The starting design is an antibody Fv with no well-defined position on its target, a bacterial multi-ubiquitin domain-containing protein. Nothing here is measured: all structures and effects on binding come from computational prediction.

Target: MTDHTDMKEEDSGVEEVLDEIADLEEYAKLGKRPPLAKGYRIRVNGDAFVVHDPKPTGRAILTLAGLIPAEQYTLRVKLAGGKPRKVGLDEKVDLRHPGVEKFKALPRDQTEG

Starting design: VH: QVQLQESGPGLVKPSETLSLTCTVSGFSIDGYQWHWVRQAPGKGLEWLGVIIDPEYITYNTPFTSRLTISVDTSKNQFSLKLSSVTAADTAVYYCARMDRGLLDHWGQGTLVTVSS VL: EIVLTQSPDFQSVTPKEKVTITCRASQSVDKNLHWYQQKPDQSPKLLIKHASESVSGIPSRFSGSGSGTDFTLTINSLEAEDAATYYCQQRLDLPTTFGQGTKLEIK

Modelled complex:
């Protein structure tokens, strides 16, 4: 309960924002939490895009990548060292969560693949 | 097959609002990103903004206070309004479709002159 | 915003020569870099996608290379109809941005 210096400086907005884009795949490979940054480079189906919201919805990710209407796609996030999991359209994804590596999107109800 | 066509007045007085419409044919306007790009005489291409749907509109930073982009799905059209124009807004205005980062279809462009 | 700087601004060229145009990005854009051709009084036309991928209907004399910050468009045997202005464009981030353009004229 006496670790006030860490919590105040990191929680109170004195935290320094990285003046460049944080690449999620690079941080995931290093096993590190991405810093607070002005933007985050993500990959959707191998194509790179910058997201400025650290907690975008699945809909926002699909829309940024041009996969619209978002309702016609499923989105999965790949965590380093884990299996891909589904991301709901209205689910917020914490891009600063350690291990967020990349995204895959597929058309909904695809019967052949 | 897919065609885009800009329409609107070619002459606009300073301080007034420039208004253009892009009519999309051969394709439903749903499902792609719709962009406005302009080119001043003798200059390069300048991106103005994009509309994906009514909830997802992004403007280039210098234009955020003056630019409005909208869509009318019943007419398969999207539109641009640029308020408080000056001679610096004289340009050829293009509408364009973006598919996954690629501006793969462009209108023919329409010259808008801002003059007294 | 990501600035794209092309070189040269202008080049006078002879048919059948090899022509090289460069585009440098102010930060990495991975392969999210595309090339467009604009002939006089015409709209831009997509020429090369994703730095180096061919586009259907574009002559094979056009090729692209690069990744990250340094990109090259090559015309391996210039034709007279290639007199145009060439633009690179990035869509890694919004605003999407264009290079300032490279104008090729025939001698």
């Amino acid at each position: 309960m006496t670790d006030h210096t860490d919590m105040k400086e990191e929680d109170s907005g004195v935290e320094e924002v990285l003046d460049e884009i944080a690449d999620l795949e690079e941080y995931a490979k290093l096993g590190k939490r991405p810093p607070l940054a002005k933007g985050y480079r993500i990959r959707v189906n191998g194509d790179a895009f910058v997201v400025h919201d650290p907690k975008p919805t699945g809909r926002a990710i699909l829309t940024l990548a041009g996969l619209i209407p978002a309702e016609q796609y499923t989105l999965r996030v790949k965590l380093a060292g884990g299996k891909p999991r589904k991301v709901g359209l209205d689910e917020k994804v914490d891009l600063r969560h350690p291990g967020v590596e990349k995204f895959k999107a597929l058309p909904r109800d695809q019967t052949e693949g | 097959q897919v065609q885009l066509q800009e329409s609107g007045p070619g002459l606009v007085k300073p301080s007034e609002t420039l208004s253009l419409t892009c009519t999309v044919s051969g394709f439903s306007i749903d499902g792609y990103q719709w962009h406005w790009v302009r080119q001043a005489p003798g200059k390069g291409l300048e991106w103005l903004g994009v509309i994906i749907d009514p909830e997802y509109i992004t403007y280039n930073t210098p234009f955020t206070s003056r630019l409005t982009i909208s869509v009318d799905t019943s007419k398969n059209q999207f539109s641009l309004k640029l308020s408080s124009v000056t001679a610096a807004d004289t340009a050829v205005y293009y509408c364009a479709r973006m598919d996954r980062g690629l501006l793969d279809h462009w209108g023919q462009g329409t010259l808008v002159t801002v003059s007294s | 915003e990501i600035v794209l700087t092309q070189s040269p601004d202008f080049q006078s060229v002879t048919p059948k020569e090899k022509v090289t145009i460069t585009c440098r990005a102010s930060q990495s854009v991975d392969k999210n870099l595309h090339w467009y051709q604009q002939k006089p009084d015409q709209s831009p036309k997509l020429l090369i996608k994703h730095a180096s991928e061919s586009v259907s209907g574009i002559p094979s004399r056009f090729s692209g290379s690069g990744s990250g910050t340094d990109f090259t468009l090559t015309i391996n045997s210039l034709e007279a109809e290639d007199a145009a202005t060439y633009y690179c464009q990035q869509r890694l981030d919004l605003p999407t941005t264009f290079g300032q353009g490279t104008k090729l004229e025939i001698k």

Antibody residues are marked HC (heavy chain) or LC (light chain) and numbered sequentially along each chain. The parent is the best design so far.

## Design 1

Problem: HC Gly31 in CDR-H1 and HC Arg100 in CDR-H3 have no assignable contacts. Which direction does predicted binding move with HC G31D and HC R100K?

Solution: Downward. The variant also lacks a reliable placement, so contacts cannot explain the drop.

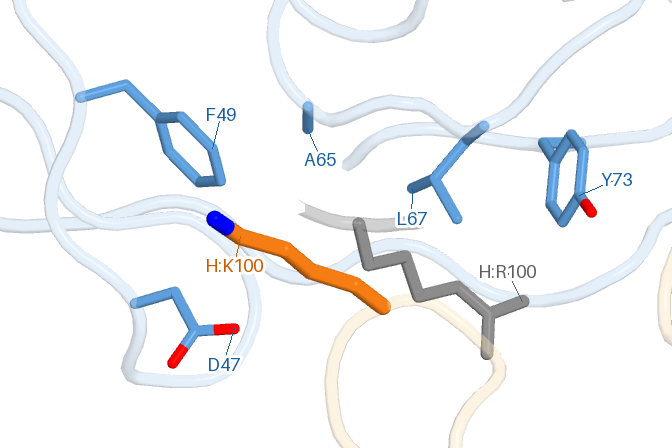
HC R100K is shown with the old side chain gray, the new one orange, and target residues including Ala65 and Leu67 blue. Each close-up shows one of several predicted models, with close polar atoms joined by dashes; the text counts only contacts that most of the models share.

## Design 2

Problem: With the parent's contacts still unknown, are HC G31D and, in CDR-H2, HC I52Y likely to harm binding?

Solution: No, they are likely beneficial, and this becomes the parent. HC Tyr52 rests against target Ile68, while HC Asp31 grazes Ile68 and Pro69. An aromatic ring plausibly suits this hydrophobic loop, though neither mutation is tested alone.

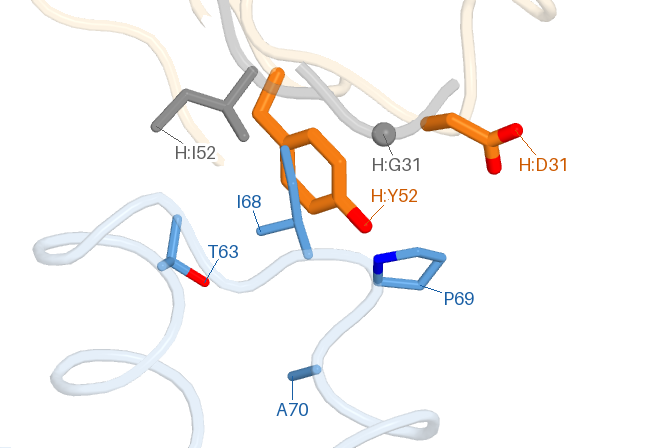
HC I52Y and HC G31D appear with target Thr63, Ile68, Pro69 and Ala70.

## Design 3

Problem: HC Arg100 brushes target Ala65 and Gly66. LC Leu92, in CDR-L3, lies against the target strand Ala48, Phe49 and Val50, with a backbone-to-backbone hydrogen bond to Val50. Are HC R100N and LC L92Y favourable or unfavourable for binding?

Solution: Strongly unfavourable, by prediction. No dependable pose remains. Tyrosine may crowd the strand, but either mutation could be responsible.

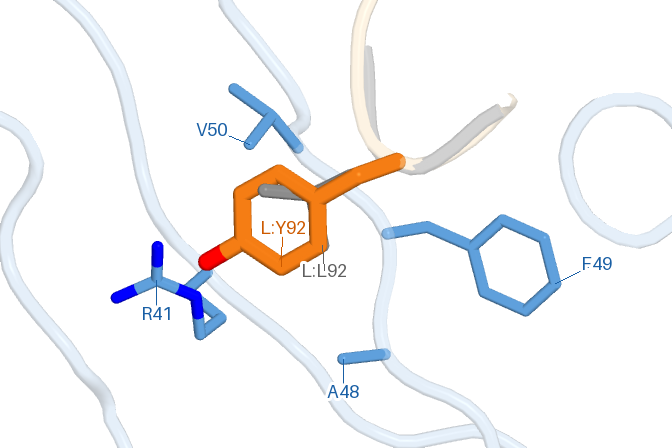
LC L92Y is overlaid on the parent's pose beside target Arg41, Ala48, Phe49 and Val50.

## Design 4

Problem: HC Tyr32, in CDR-H1, skims target Ile68, and the backbone of LC Ser28, in CDR-L1, hydrogen-bonds to target Arg41. Gain, loss or no change from HC Y32N and LC S28N?

Solution: A large predicted loss, with the placement now uncertain. Neither contact obviously needs the old side chain, so altered loop shape is a possible cause.

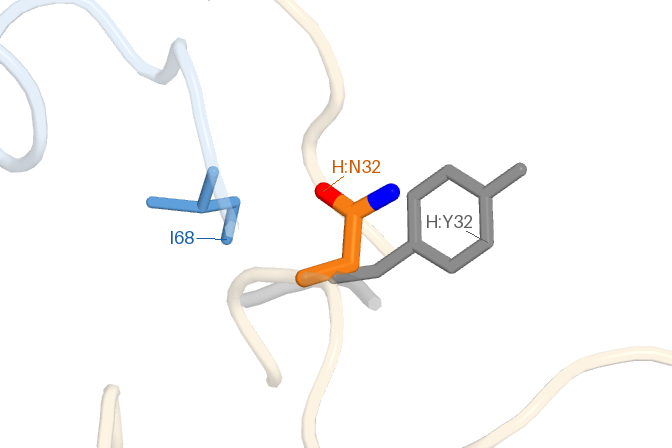
HC Y32N is overlaid on the parent's pose near target Ile68.

## Design 5

Problem: HC Gln33, in CDR-H1, hydrogen-bonds to the backbone of target Thr63 and contacts Ile68, while LC Leu92 covers the strand. Which way does predicted binding move with HC Q33S and LC L92Y?

Solution: Sharply downward, leaving no clear pose. Serine is probably too short to keep glutamine's bond, although the tyrosine could also account for the result.

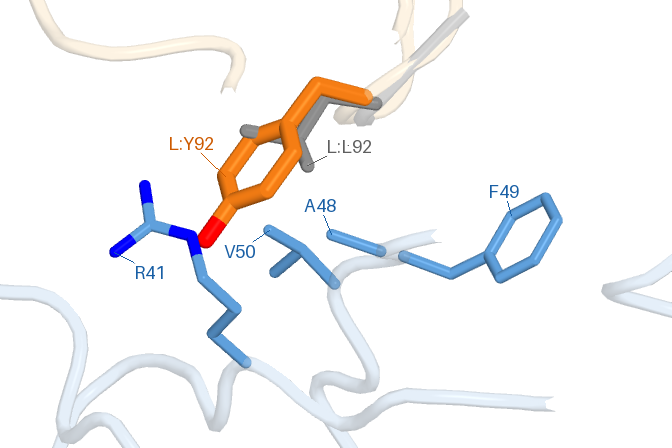
LC L92Y is set on the parent's pose with target Arg41 and Ala48 to Val50.

## Design 6

Problem: HC Asp31 grazes target Ile68 and Pro69, and LC Gln27, in CDR-L1, only just reaches target Ile21. Are HC D31A and LC Q27Y likely to harm binding?

Solution: No, they are likely very beneficial, and both pass into the new parent. LC Tyr27 settles against Ile21, and HC Ala31 keeps a faint contact with Ile68. Added hydrophobic contact may outweigh a salt bridge lost between LC Asp30 and target Arg41, but the two mutations' contributions cannot be separated.

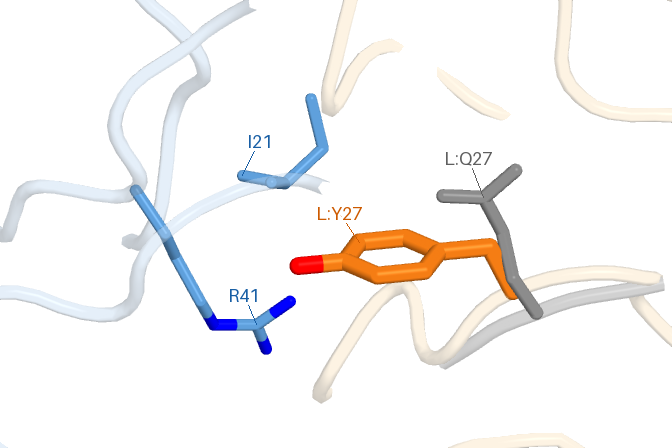
LC Q27Y appears with target Ile21 and Arg41.

## Design 7

Problem: HC Ala31 lightly touches target Ile68, and LC Arg91, in CDR-L3, hydrogen-bonds to the backbone of Leu64 in a target helix. Are HC A31F and LC R91L favourable or unfavourable for binding?

Solution: They are predicted to be highly unfavourable, and the pose is unresolved. Leucine's side chain cannot donate that hydrogen bond, and phenylalanine may be too bulky for its site.

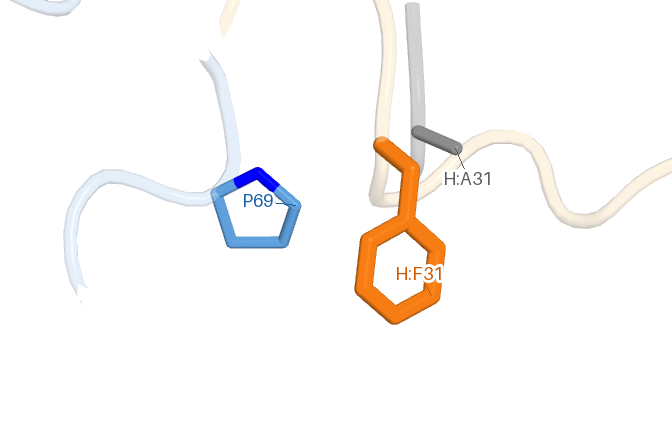
HC A31F is overlaid on the parent's pose near target Pro69.

## Design 8

Problem: HC Tyr52 rests on target Thr63 and Ile68, and LC Leu92 on target Ala48 to Val50. Gain, loss or no change from HC Y52I and LC L92M?

Solution: A large computed loss. Both positions keep their contacts, including the backbone bond, and LC Met92 also reaches target Arg41. The contacts do not explain the fall, though side-chain shape may matter.

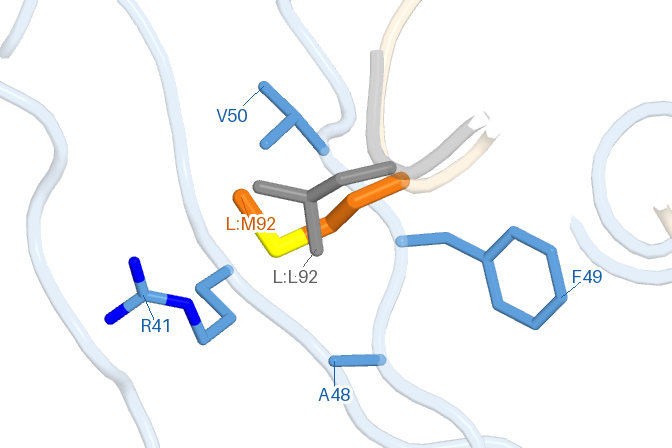
LC L92M appears with target Arg41, Ala48, Phe49 and Val50.

## Design 9

Problem: LC Asp30, in CDR-L1, forms a salt bridge with target Arg43, and LC Leu92 sits on the strand. Which direction does modelled binding move with LC D30E and LC L92D?

Solution: Steeply downward, with no trustworthy placement. Burying aspartate against nonpolar residues is probably costly, and the longer glutamate may misalign the salt bridge.

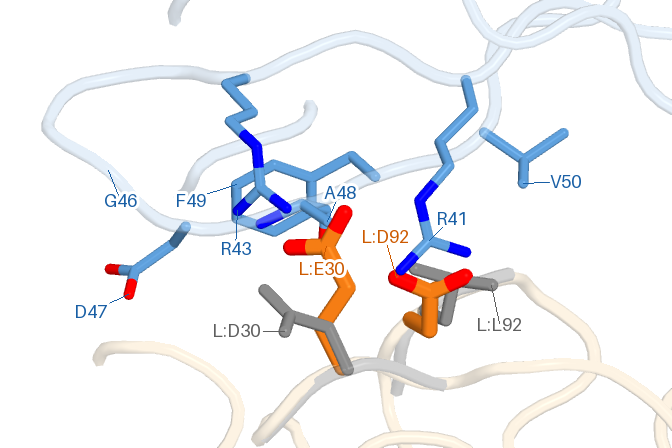
LC L92D and LC D30E are set on the parent's pose near target Arg41, Arg43 and Gly46 to Val50.

## Design 10

Problem: HC Tyr52 contacts target Thr63 and Ile68. Is HC Y52N likely to harm binding?

Solution: Yes, it is likely very harmful. HC Asn52 still meets Ile68 but loses Thr63. This single mutation shows the tyrosine matters to the prediction, probably because its ring covers more nonpolar surface than a small amide can.

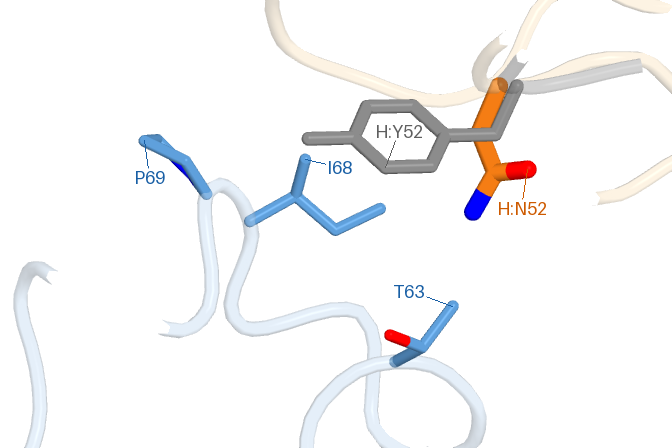
HC Y52N appears with target Thr63, Ile68 and Pro69.

## Design 11

Problem: HC Asp99, in CDR-H3, has no consistent target contact, while LC Leu92 lies along the strand. Are HC D99L and LC L92Y favourable or unfavourable for binding?

Solution: Very unfavourable in the prediction, and the pose becomes uncertain. Every design carrying LC L92Y so far fares badly, which suggests a poor fit, but each has a second mutation. HC Asp99 might support its own loop.

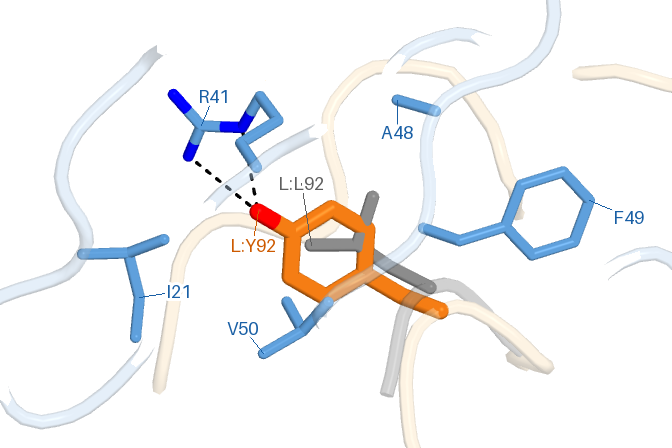
LC L92Y appears with target Ile21, Arg41 and Ala48 to Val50.

## Design 12

Problem: LC Asn32, in CDR-L1, hydrogen-bonds to the backbone of target Ala48. Gain, loss or no change from LC N32D?

Solution: A large predicted loss, with no settled pose. Aspartate is similar in size but lacks the amide donor, so it probably puts a negative charge against a backbone carbonyl.

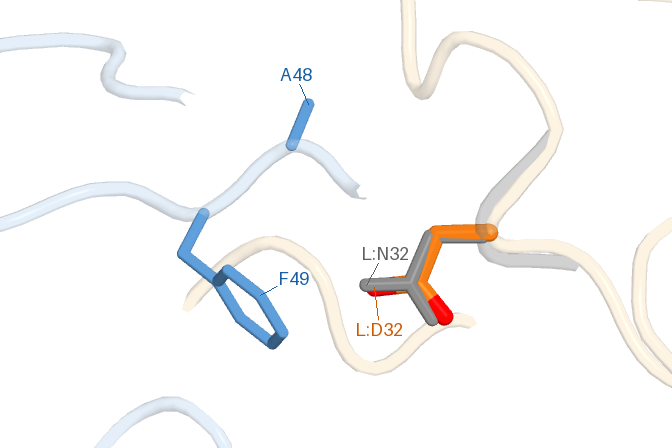
LC N32D is overlaid on the parent's pose beside target Ala48 and Phe49.

## Design 13

Problem: HC Asp53, in CDR-H2, makes no persistent contact with the target. Which direction does predicted binding move with HC D53N?

Solution: Upward, and this becomes the parent. HC Asn53 has no persistent partner either, so contacts offer no explanation. Removing a negative charge might reduce repulsion from the acidic target or steady the loop.

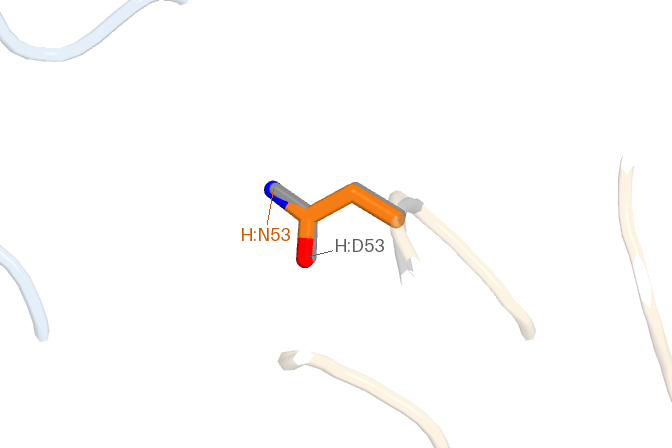
HC D53N is shown with no target residue near enough to draw.

## Design 14

Problem: HC Tyr52 now leans on target Ile68, and HC Arg100 on target Gly66. Are HC Y52L and HC R100L likely to harm binding?

Solution: Yes, they are likely very harmful, and the antibody has no reliable position. Leucine supplies neither a ring nor a charged tip, suggesting that hydrophobicity alone is insufficient at one or both sites.

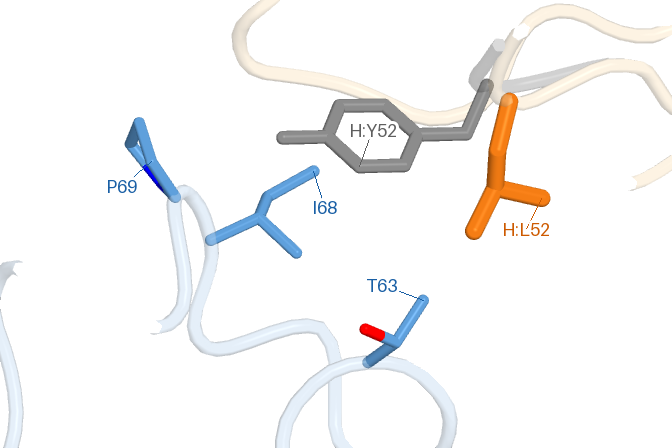
HC Y52L is set on the parent's pose near target Thr63, Ile68 and Pro69.

## Design 15

Problem: Starting from the same contacts with target Ile68 and Gly66, are HC Y52L and HC R100K favourable or unfavourable for binding?

Solution: Unfavourable, by prediction. HC Leu52 only skims target Thr63 and Ile68, HC Lys100 meets target Leu67, and HC Tyr56 loses its contact with Thr63. The drop is milder than in design 14, suggesting that a long, positive side chain suits HC position 100 better than leucine.

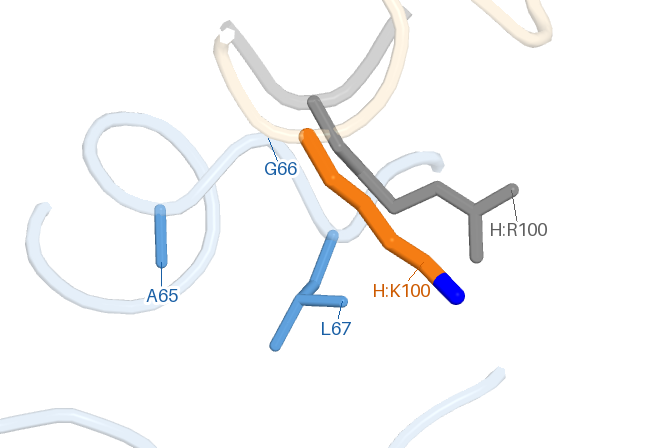
HC R100K appears with target Ala65, Gly66 and Leu67.

## What does this target want?

The best overall is design 13, predicted to bind far better than the start. It differs from the start by HC G31A, HC I52Y, HC D53N and LC Q27Y, and its modelled interface is well defined.

Final design: VH: QVQLQESGPGLVKPSETLSLTCTVSGFSIDAYQWHWVRQAPGKGLEWLGVIYNPEYITYNTPFTSRLTISVDTSKNQFSLKLSSVTAADTAVYYCARMDRGLLDHWGQGTLVTVSS VL: EIVLTQSPDFQSVTPKEKVTITCRASYSVDKNLHWYQQKPDQSPKLLIKHASESVSGIPSRFSGSGSGTDFTLTINSLEAEDAATYYCQQRLDLPTTFGQGTKLEIK

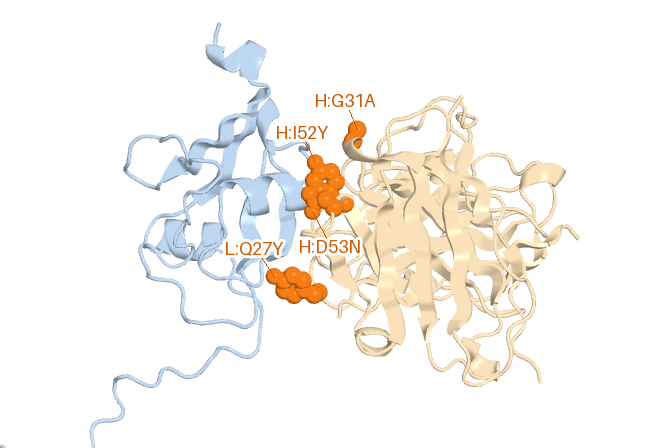
The whole complex shows the target pale blue and the antibody pale orange, with side chains that differ from the start as orange spheres.

Along the target's strands, the predictions favour leucine at LC 92, covering Ala48 to Val50 and pairing with the Val50 backbone, and a neutral amide at LC 32 for the Ala48 backbone. Around them, LC Asp30 forms a salt bridge with target Arg43, the LC Ser28 backbone bonds to Arg41, and LC Asp93 meets Val50 and hydrogen-bonds to His52. Tyrosine at LC 27 appears to suit target Ile21.

At the target's helix and following loop, they favour tyrosine at HC 52 against Ile68, and long hydrogen-bond donors, HC Gln33 and LC Arg91, for the Thr63 and Leu64 backbones. HC Tyr56 covers target Thr63, and HC Arg100 covers Gly66. At the margin, asparagine is preferred to aspartate at HC 53, and a small alanine is accommodated at HC 31.

The clearest things to avoid are aspartate at LC 32 and asparagine at HC 52. On the weaker evidence of paired mutations, the predictions also disfavour aliphatic residues at HC 52, tyrosine, methionine or aspartate at LC 92, and replacing HC Gln33, HC Arg100 or LC Arg91.